The target is ribosome hibernation promoting factor from Bacteroidota.

Target sequence: MKVHTEAVQFKADQKLINFIEKRLAKMEQYFDRIIEARVILKLENSGQIKDKVAEVSLSVPGDTIFVKETNKSFEASIDGAADALKRQLLKYKEKVKGY

Starting antibody Fv, numbered sequentially along each chain: VH: QVQLQQSGPRLVRPSQTLSLTCAISGDSIRTTSYGWSWIRQSPSRGLEWLGRTYYFFPIINDYAVSVKSRITVNPDTSRNQFTLQLNSVTPEDTALYYCARINLGPFKPLFDYWGQGTLVTVSS VL: QSALTQPASVSGSPGQSITISCTGTSSDIGLNYFVSWYQQHPDKAPKVLLYDRNKRRSGVSSRFSGSKSGNTASLTISGLQAEDQADYHCSSYVFFPVWVFGGGTKLTVL

The predicted pose of the binder on its target:
């Protein structure tokens, strides 16, 4: 699965990019027809401790699944996004499998 | 060059079924990267997506909550067309009805080709 | 009521720039990055201008540009021309429901 990562107004280091790609690759075990992923990393300008935003989209046949997570680190946001994507992928799998 | 051609009656009585057909040329209804939708437009509600059909093996239909109990969208692969059936219509269903192709390619959900539109009036 | 709010009308003079806003009314089904913009001339079907918030469809003038900040997307038309007089609709792709549209904005070129 190809993962496109964009950081808004900063440069994500290679360790973070590798973490994202590795974590999202696990999504294929829940649904094997994922076409590609897009990750947008942002810093929230709010003064909050949790200001690392990850917006993650998965392209699947017939739909696109979108989640947004905010946490103290981008890694934590990506972990939260992966958990939300798992739930949405299993829900989508049941929608297309049962018909 | 993709074209969508609409047909169907323009006047429907209350409580009857509104039926429209959209014929596709320059593309196949079986193409898995596209969906096939009905959208209507009225002065009071603007553009309103009603539902779609697409081929994901099997055929998948998705309908807007507002009409889910009354709507059916049926593909006809032998004629390369799809239909709208909206049951139990009221004057509030009076609108300009469009069919449109949805491009479902990665991160491209958009309605890229539209039919010419059919004004349907629901009146006694 | 649309899930996306647009101004009912905007106006501008030839050569000016104008901006049309599109704001989500709920964070759960509000504006995401899959925003598209449609131009509709009288008695014509809508025509897609922009998709994925700021990408132009092939053949669309670079005078049309898009952006998104928070729950608000914007369409900007620079170098306004008489032929730009039309209705403009924003749309957002959401998983449930699949698509929502704004109420539309009538652009008048004075």
């Amino acid at each position: 699965m190809k993962v496109h990562t964009e950081a808004v107004q900063f440069k994500a280091d290679q360790k973070l990019i590798n973490f994202i790609e590795k974590r999202l690759a696990k999504m294929e075990q829940y649904f094997d027809r994922i076409i590609e992923a897009r990750v947008i990393l942002k810093l929230e300008n709010s003064g909050q401790i949790k200001d690392k935003v990850a917006e993650v989209s998965l392209s699947v046949p017939g739909d696109t699944i979108f989640v947004k997570e905010t946490n103290k680190s981008f890694e934590a946001s990506i972990d939260g996004a992966a958990d939300a994507l798992k739930r949405q992928l299993l829900k989508y799998k049941e929608k297309v499998k049962g018909y | 060059q993709v074209q969508l051609q609409q047909s169907g009656p323009r006047l429907v009585r209350p409580s009857q079924t509104l039926s429209l057909t959209c014929a596709i040329s320059g593309d196949s209804i079986r193409t898995t990267s596209y969906g096939w939708s009905w959208i209507r437009q009225s002065p009071s509600r603007g553009l309103e997506w009603l539902g779609r059909t697409y081929y994901f093996f099997p055929i998948i239909n998705d309908y807007a909550v507002s009409v889910k109990s009354r709507i059916t969208v049926n593909p006809d692969t032998s004629r390369n067309q799809f239909t709208l059936q909206l049951n139990s219509v009221t004057p509030e269903d009076t609108a300009l009805y469009y069919c449109a192709r949805i491009n479902l390619g990665p991160f491209k959900p958009l309605f890229d080709y539209w039919g010419q539109g059919t004004l349907v009036t629901v009146s006694s | 009521q649309s899930a996306l709010t647009q101004p009912a009308s905007v106006s501008g003079s030839p050569g000016q720039s104008i901006t049309i806003s599109c704001t989500g009314t709920s964070s759960d089904i509000g504006l995401n990055y899959f925003v598209s913009w449609y131009q509709q001339h009288p008695d014509k079907a809508p025509k897609v201008l922009l998709y994925d918030r700021n990408k132009r469809r092939s053949g669309v003038s670079s005078r049309f540009s898009g952006s998104k900040s928070g729950n608000t997307a914007s369409l900007t038309i620079s170098g306004l021309q008489a032929e730009d007089q039309a209705d403009y609709h924003c749309s957002s792709y959401v998983f449930f429901p699949v698509w929502v549209f704004g109420g539309g904005t009538k652009l008048t070129v004075l």

All structures and changes in binding described here are computed, not measured.

Round 1. Heavy-chain Phe56 rests against target Pro61 and Val96, and light-chain Arg53 lies near the like-charged target Arg38. What do Phe56→Asp and Arg53→Lys do together?

Prediction: The pair is inferior by the score, so the start remains the parent sequence. No reliable pose emerges. Aspartate may suit that nonpolar patch poorly, but neither mutation is tested alone.

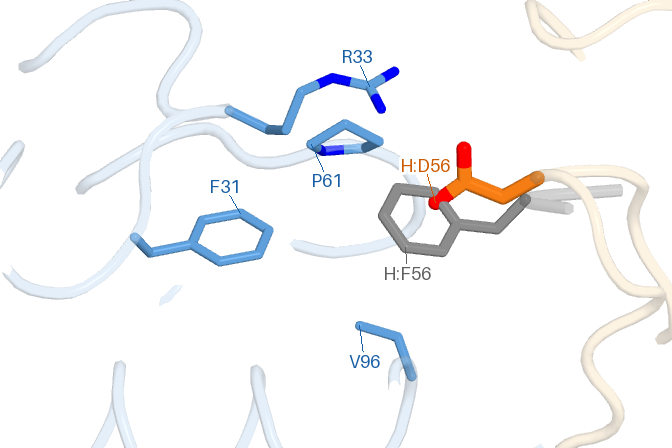
Heavy-chain Phe56→Asp overlaid on the parent pose near target Pro61 and Val96, with the old side chain gray, the new orange and target residues blue. In every panel, a dashed line is a polar contact in that particular model; the text follows the consensus of the predictions, so the two can differ.

Round 2. Heavy-chain Ser33 has no stable target contact, while light-chain Phe96 in CDR-L3 touches target Lys91. What follows from Ser33→Lys with Phe96→Gly?

Prediction: They are expected to boost binding greatly, and both enter the parent sequence. Lys33 makes no lasting contact, but the Gly96 backbone hydrogen-bonds to target Asp63 and Lys95. Removing the ring may let the loop approach, though the credit cannot be divided.

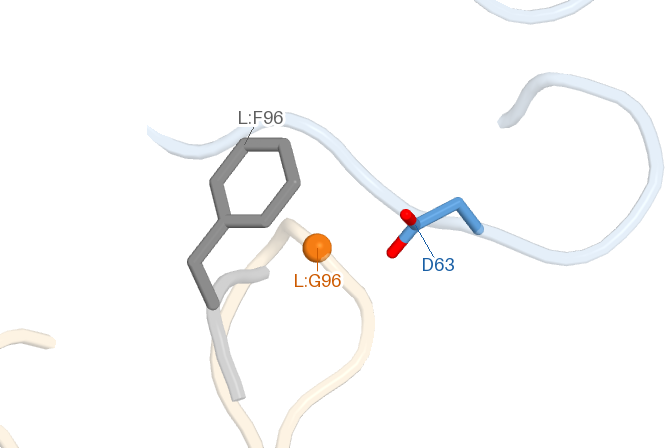
Light-chain Phe96→Gly near target Asp63, overlaid in the variant's pose.

Round 3. Light-chain Tyr93 hydrogen-bonds to target Asp63 and the backbone of Thr64, and also leans on that threonine. How does Tyr93→Leu fare?

Prediction: It is far inferior by the score and is dropped. Leucine keeps no stable contact, probably because it lacks both the ring's reach and the hydroxyl.

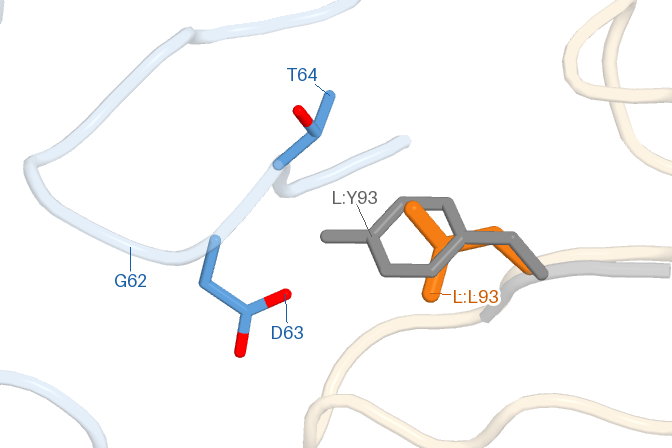
Light-chain Tyr93→Leu beside target Gly62, Asp63 and Thr64.

Round 4. Heavy-chain Phe107 in CDR-H3 covers target Glu36, Ala37, Arg38, Ser57, Ser59 and Thr64. What does Phe107→Arg do?

Prediction: It is predicted to diminish binding, so phenylalanine stays. The arginine touches only target Arg38, which loses its salt bridge to light-chain Asp52. Charge repulsion and reduced packing across the strands are likely causes.

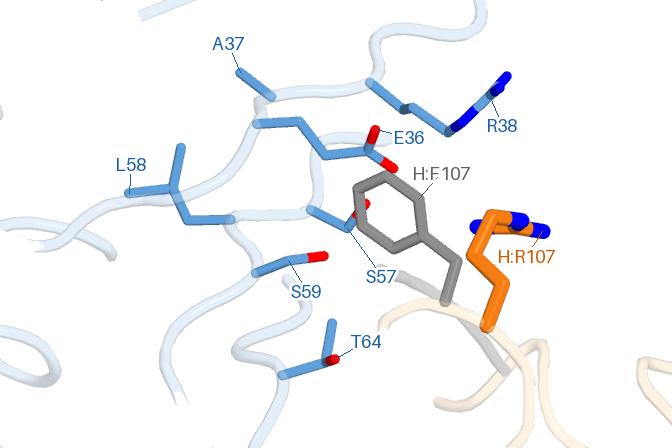
Heavy-chain Phe107→Arg among target Glu36, Arg38, Ser57 and Thr64.

Round 5. Heavy-chain Phe57 in CDR-H2 makes no persistent target contact. What is the effect of Phe57→Glu?

Prediction: By the score, the variant is inferior and is set aside. Glutamate also finds no partner, while heavy-chain Phe107 loses contact with target Ser59 and Thr64. The effect may be indirect, as local contacts do not explain it.

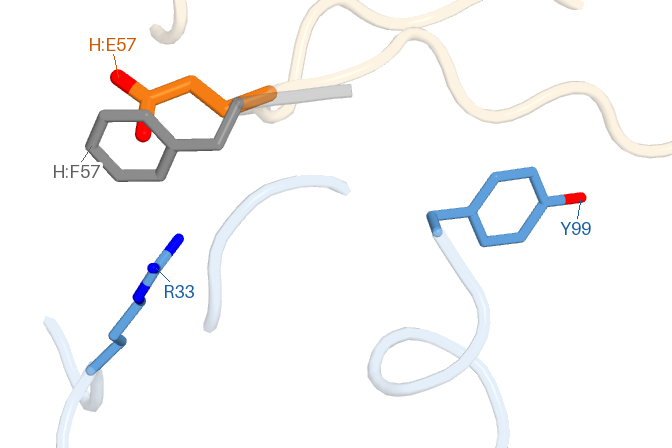
Heavy-chain Phe57→Glu with target Arg33 and Tyr99.

Round 6. Light-chain Pro97 sits against target Asp63. What happens with Pro97→Tyr?

Prediction: Modelled binding diminishes sharply, and proline is retained. Tyrosine only grazes target Gly62 and Asp63, and light-chain Tyr93 loses its bond to the target Thr64 backbone. Proline's rigidity may hold CDR-L3 in a shape that fits here.

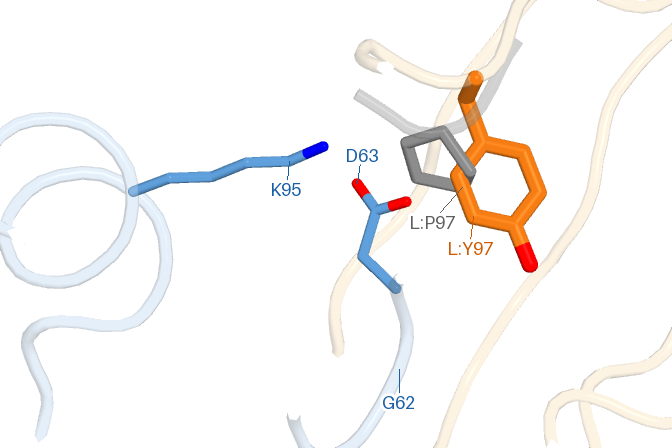
Light-chain Pro97→Tyr near target Gly62, Asp63 and Lys95.

Round 7. Light-chain Tyr93 hydrogen-bonds to target Asp63 and Thr64 and lies against the latter. How does Tyr93→Phe, which removes just the hydroxyl, compare?

Prediction: It is inferior to the parent sequence by the score and is not kept. The ring touches both target residues but forms neither hydrogen bond. Alongside leucine's larger loss, this suggests that ring and hydroxyl each contribute.

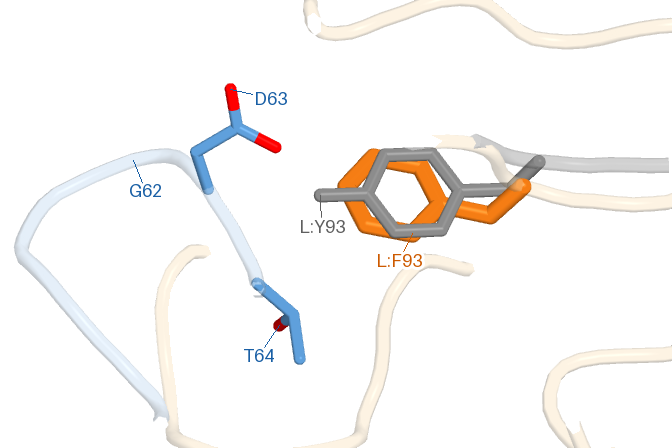
Light-chain Tyr93→Phe beside target Gly62, Asp63 and Thr64.

Round 8. Heavy-chain Phe107 spans the target strands around Arg38 and Ser57, and light-chain Asn32 touches target Phe66. What comes of Phe107→Ala with Asn32→Leu?

Prediction: The pair is predicted to diminish binding and is discarded. Neither new residue holds a target contact. Alanine is probably too small to replace the ring, although either mutation could be responsible.

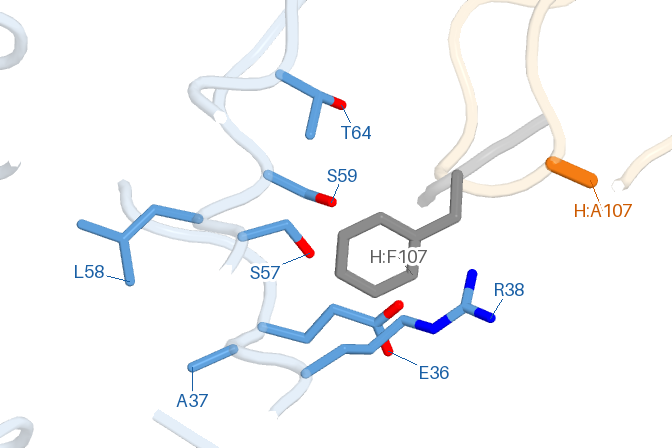
Heavy-chain Phe107→Ala among target Glu36, Arg38, Ser57 and Thr64.

Round 9. Heavy-chain Phe57 has no regular partner on the target. What does Phe57→Tyr bring?

Prediction: The score is essentially unchanged, and the parent sequence stands. Tyrosine reaches target Tyr99 without evident benefit. Given the glutamate result, this position may prefer an uncharged aromatic residue.

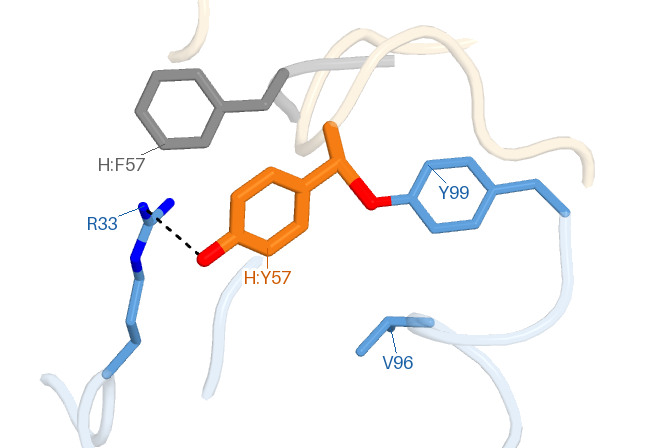
Heavy-chain Phe57→Tyr with target Arg33, Val96 and Tyr99.

Round 10. Heavy-chain Phe56 contacts target Arg33, Pro61 and Val96, while heavy-chain Phe107 lies across the target strands. How do Phe56→Ala and Phe107→Pro fare?

Prediction: Together they are inferior by the score, and neither is adopted. Ala56 makes only a backbone hydrogen bond to target Arg33, and Pro107 has no lasting contact. Lost aromatic packing is a plausible cause, with each site's share unknown.

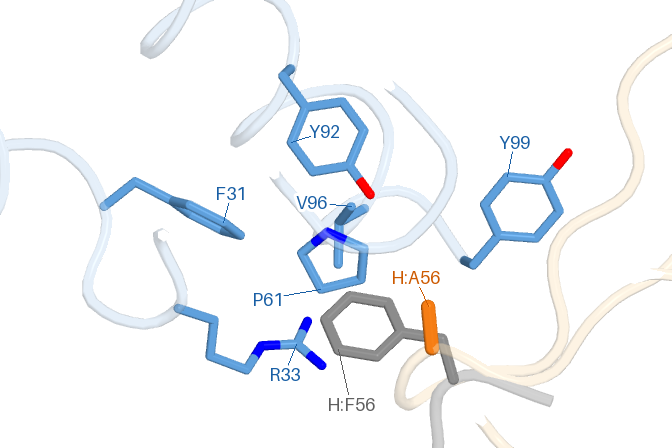
Heavy-chain Phe56→Ala near target Arg33, Pro61 and Val96.

Round 11. Light-chain Phe34 in CDR-L1 rests on target Thr64. What results from Phe34→Leu?

Prediction: The mutation is predicted to boost binding and joins the parent sequence. Leucine meets target Phe66, the pose shifts, and heavy-chain Tyr54 gains contact with target Pro61 and a hydrogen bond to the Gly62 backbone. The smaller hydrophobic side chain may let the antibody settle more snugly.

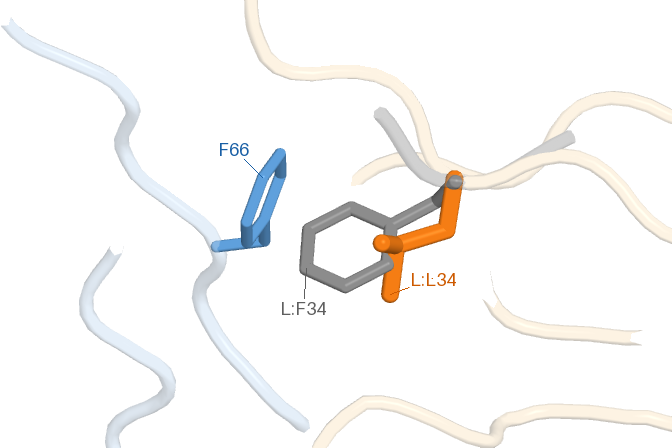
Light-chain Phe34→Leu near target Phe66, overlaid in the variant's pose.

Round 12. Heavy-chain Pro106 touches target Glu36 and Arg38, and light-chain Phe95 contacts target Asp63, Thr64, Ile65, Gln88 and Tyr92. What do Pro106→Phe and Phe95→Ser do?

Prediction: Computed binding diminishes greatly, so both are dropped. In a shifted pose, Phe106 touches target Ile35 and Glu36, while Ser95 only hydrogen-bonds to the target Thr64 backbone. A reshaped CDR-H3, uncompensated loss of packing between target strand and helix, or both may be responsible.

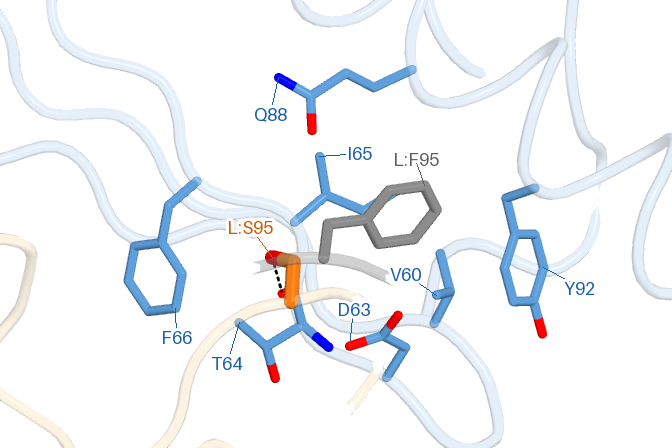
Light-chain Phe95→Ser among target Thr64, Ile65, Gln88 and Tyr92.

Round 13. Light-chain Tyr33 now just brushes target Phe66. How does Tyr33→Leu compare?

Prediction: It is inferior by the score, so tyrosine stays. Leucine contacts target Ile40, which does not explain the decline. The cost may lie with heavy-chain Tyr54, which loses its target Pro61 contact and Gly62 hydrogen bond.

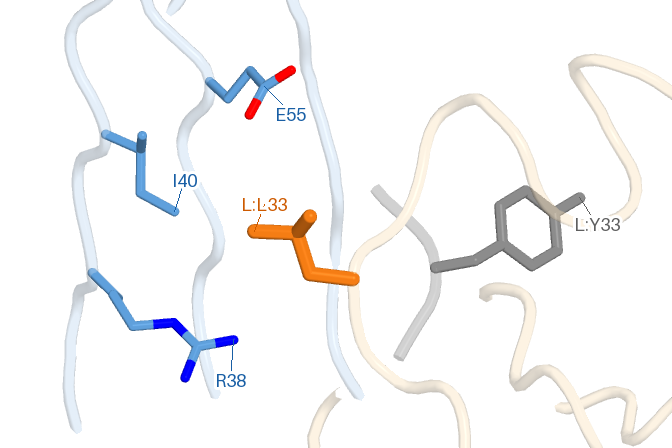
Light-chain Tyr33→Leu near target Arg38, Ile40 and Glu55, overlaid in the variant's pose.

Round 14. Light-chain Arg53 in CDR-L2 now forms a salt bridge with target Glu55 and touches Phe66, close to target Lys42 and Lys68. What follows from Arg53→Val?

Prediction: It is expected to diminish binding greatly and is rejected. Valine holds no target contact, and the pose moves. Arginine's salt bridge and packing apparently outweigh any repulsion from the lysines.

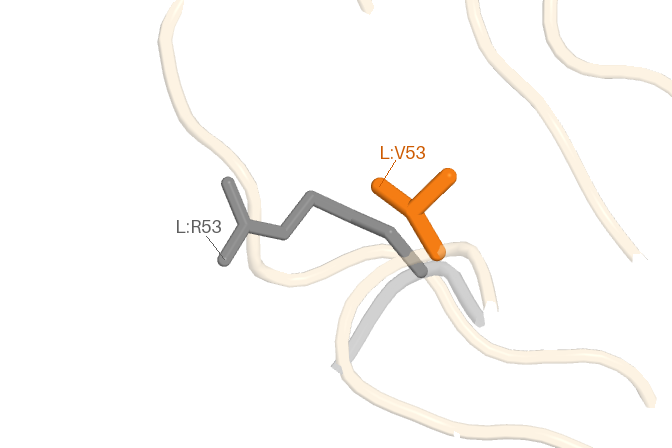
Light-chain Arg53→Val overlaid in the variant's pose, with no target residues drawn.

Round 15. Heavy-chain Arg52 hydrogen-bonds to the target Gly62 backbone near Lys95, and light-chain Phe95 lies between target Asp63 to Ile65 and the helix bearing Gln88 and Tyr92. What is the effect of Arg52→Lys with Phe95→Glu?

Prediction: Modelled binding stays about level, and the parent sequence is kept. Lys52 preserves the hydrogen bond and is no longer close to target Lys95, while Glu95 forms a salt bridge with target Lys91. More favorable charge interactions may offset the lost ring.

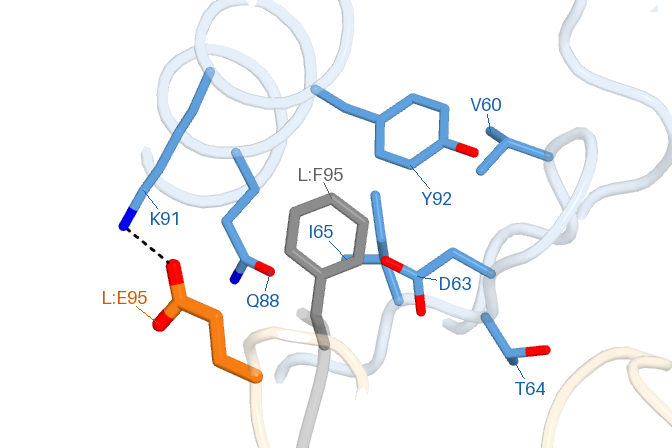
Light-chain Phe95→Glu among target Ile65, Gln88, Lys91 and Tyr92.

The best design overall carries heavy-chain Ser33→Lys with light-chain Phe34→Leu and Phe96→Gly. It is far superior to the start by the score, and its interface is confidently predicted.

Final sequence: VH: QVQLQQSGPRLVRPSQTLSLTCAISGDSIRTTKYGWSWIRQSPSRGLEWLGRTYYFFPIINDYAVSVKSRITVNPDTSRNQFTLQLNSVTPEDTALYYCARINLGPFKPLFDYWGQGTLVTVSS VL: QSALTQPASVSGSPGQSITISCTGTSSDIGLNYLVSWYQQHPDKAPKVLLYDRNKRRSGVSSRFSGSKSGNTASLTISGLQAEDQADYHCSSYVFGPVWVFGGGTKLTVL

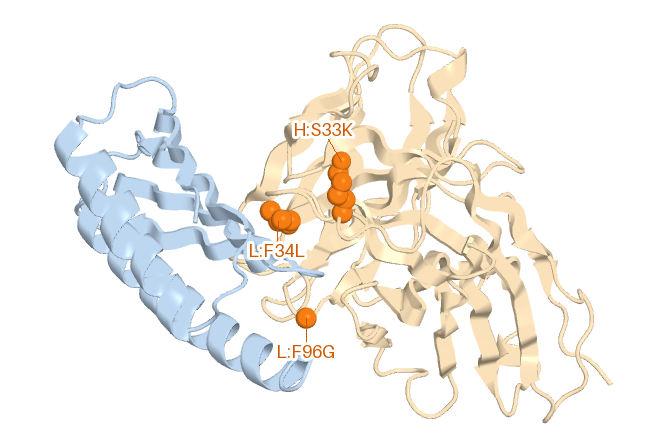
The whole final complex, with the target pale blue, the binder pale orange and side chains that differ from the start as orange spheres.

On the target's strands, the predictions favor an aromatic ring at heavy-chain 107, leucine over phenylalanine at light-chain 34 beside target Phe66, and a long positive side chain at light-chain 53 to reach target Glu55. Around target Gly62 to Thr64, they favor hydrogen bonds from heavy-chain Arg52 and Tyr54 and light-chain Tyr93, supported by light-chain Pro97.

Evidence from paired mutations also points to glycine at light-chain 96, a ring at heavy-chain 56 against target Pro61, and proline at heavy-chain 106. Light-chain 95 appears to suit either broad aromatic packing or a salt bridge.

The predictions argue against a positive charge at heavy-chain 107, acidic residues at heavy-chain 57 and possibly 56, a bulky ring at light-chain 97, and trimming light-chain Tyr33, Arg53 or Tyr93 to shorter nonpolar side chains.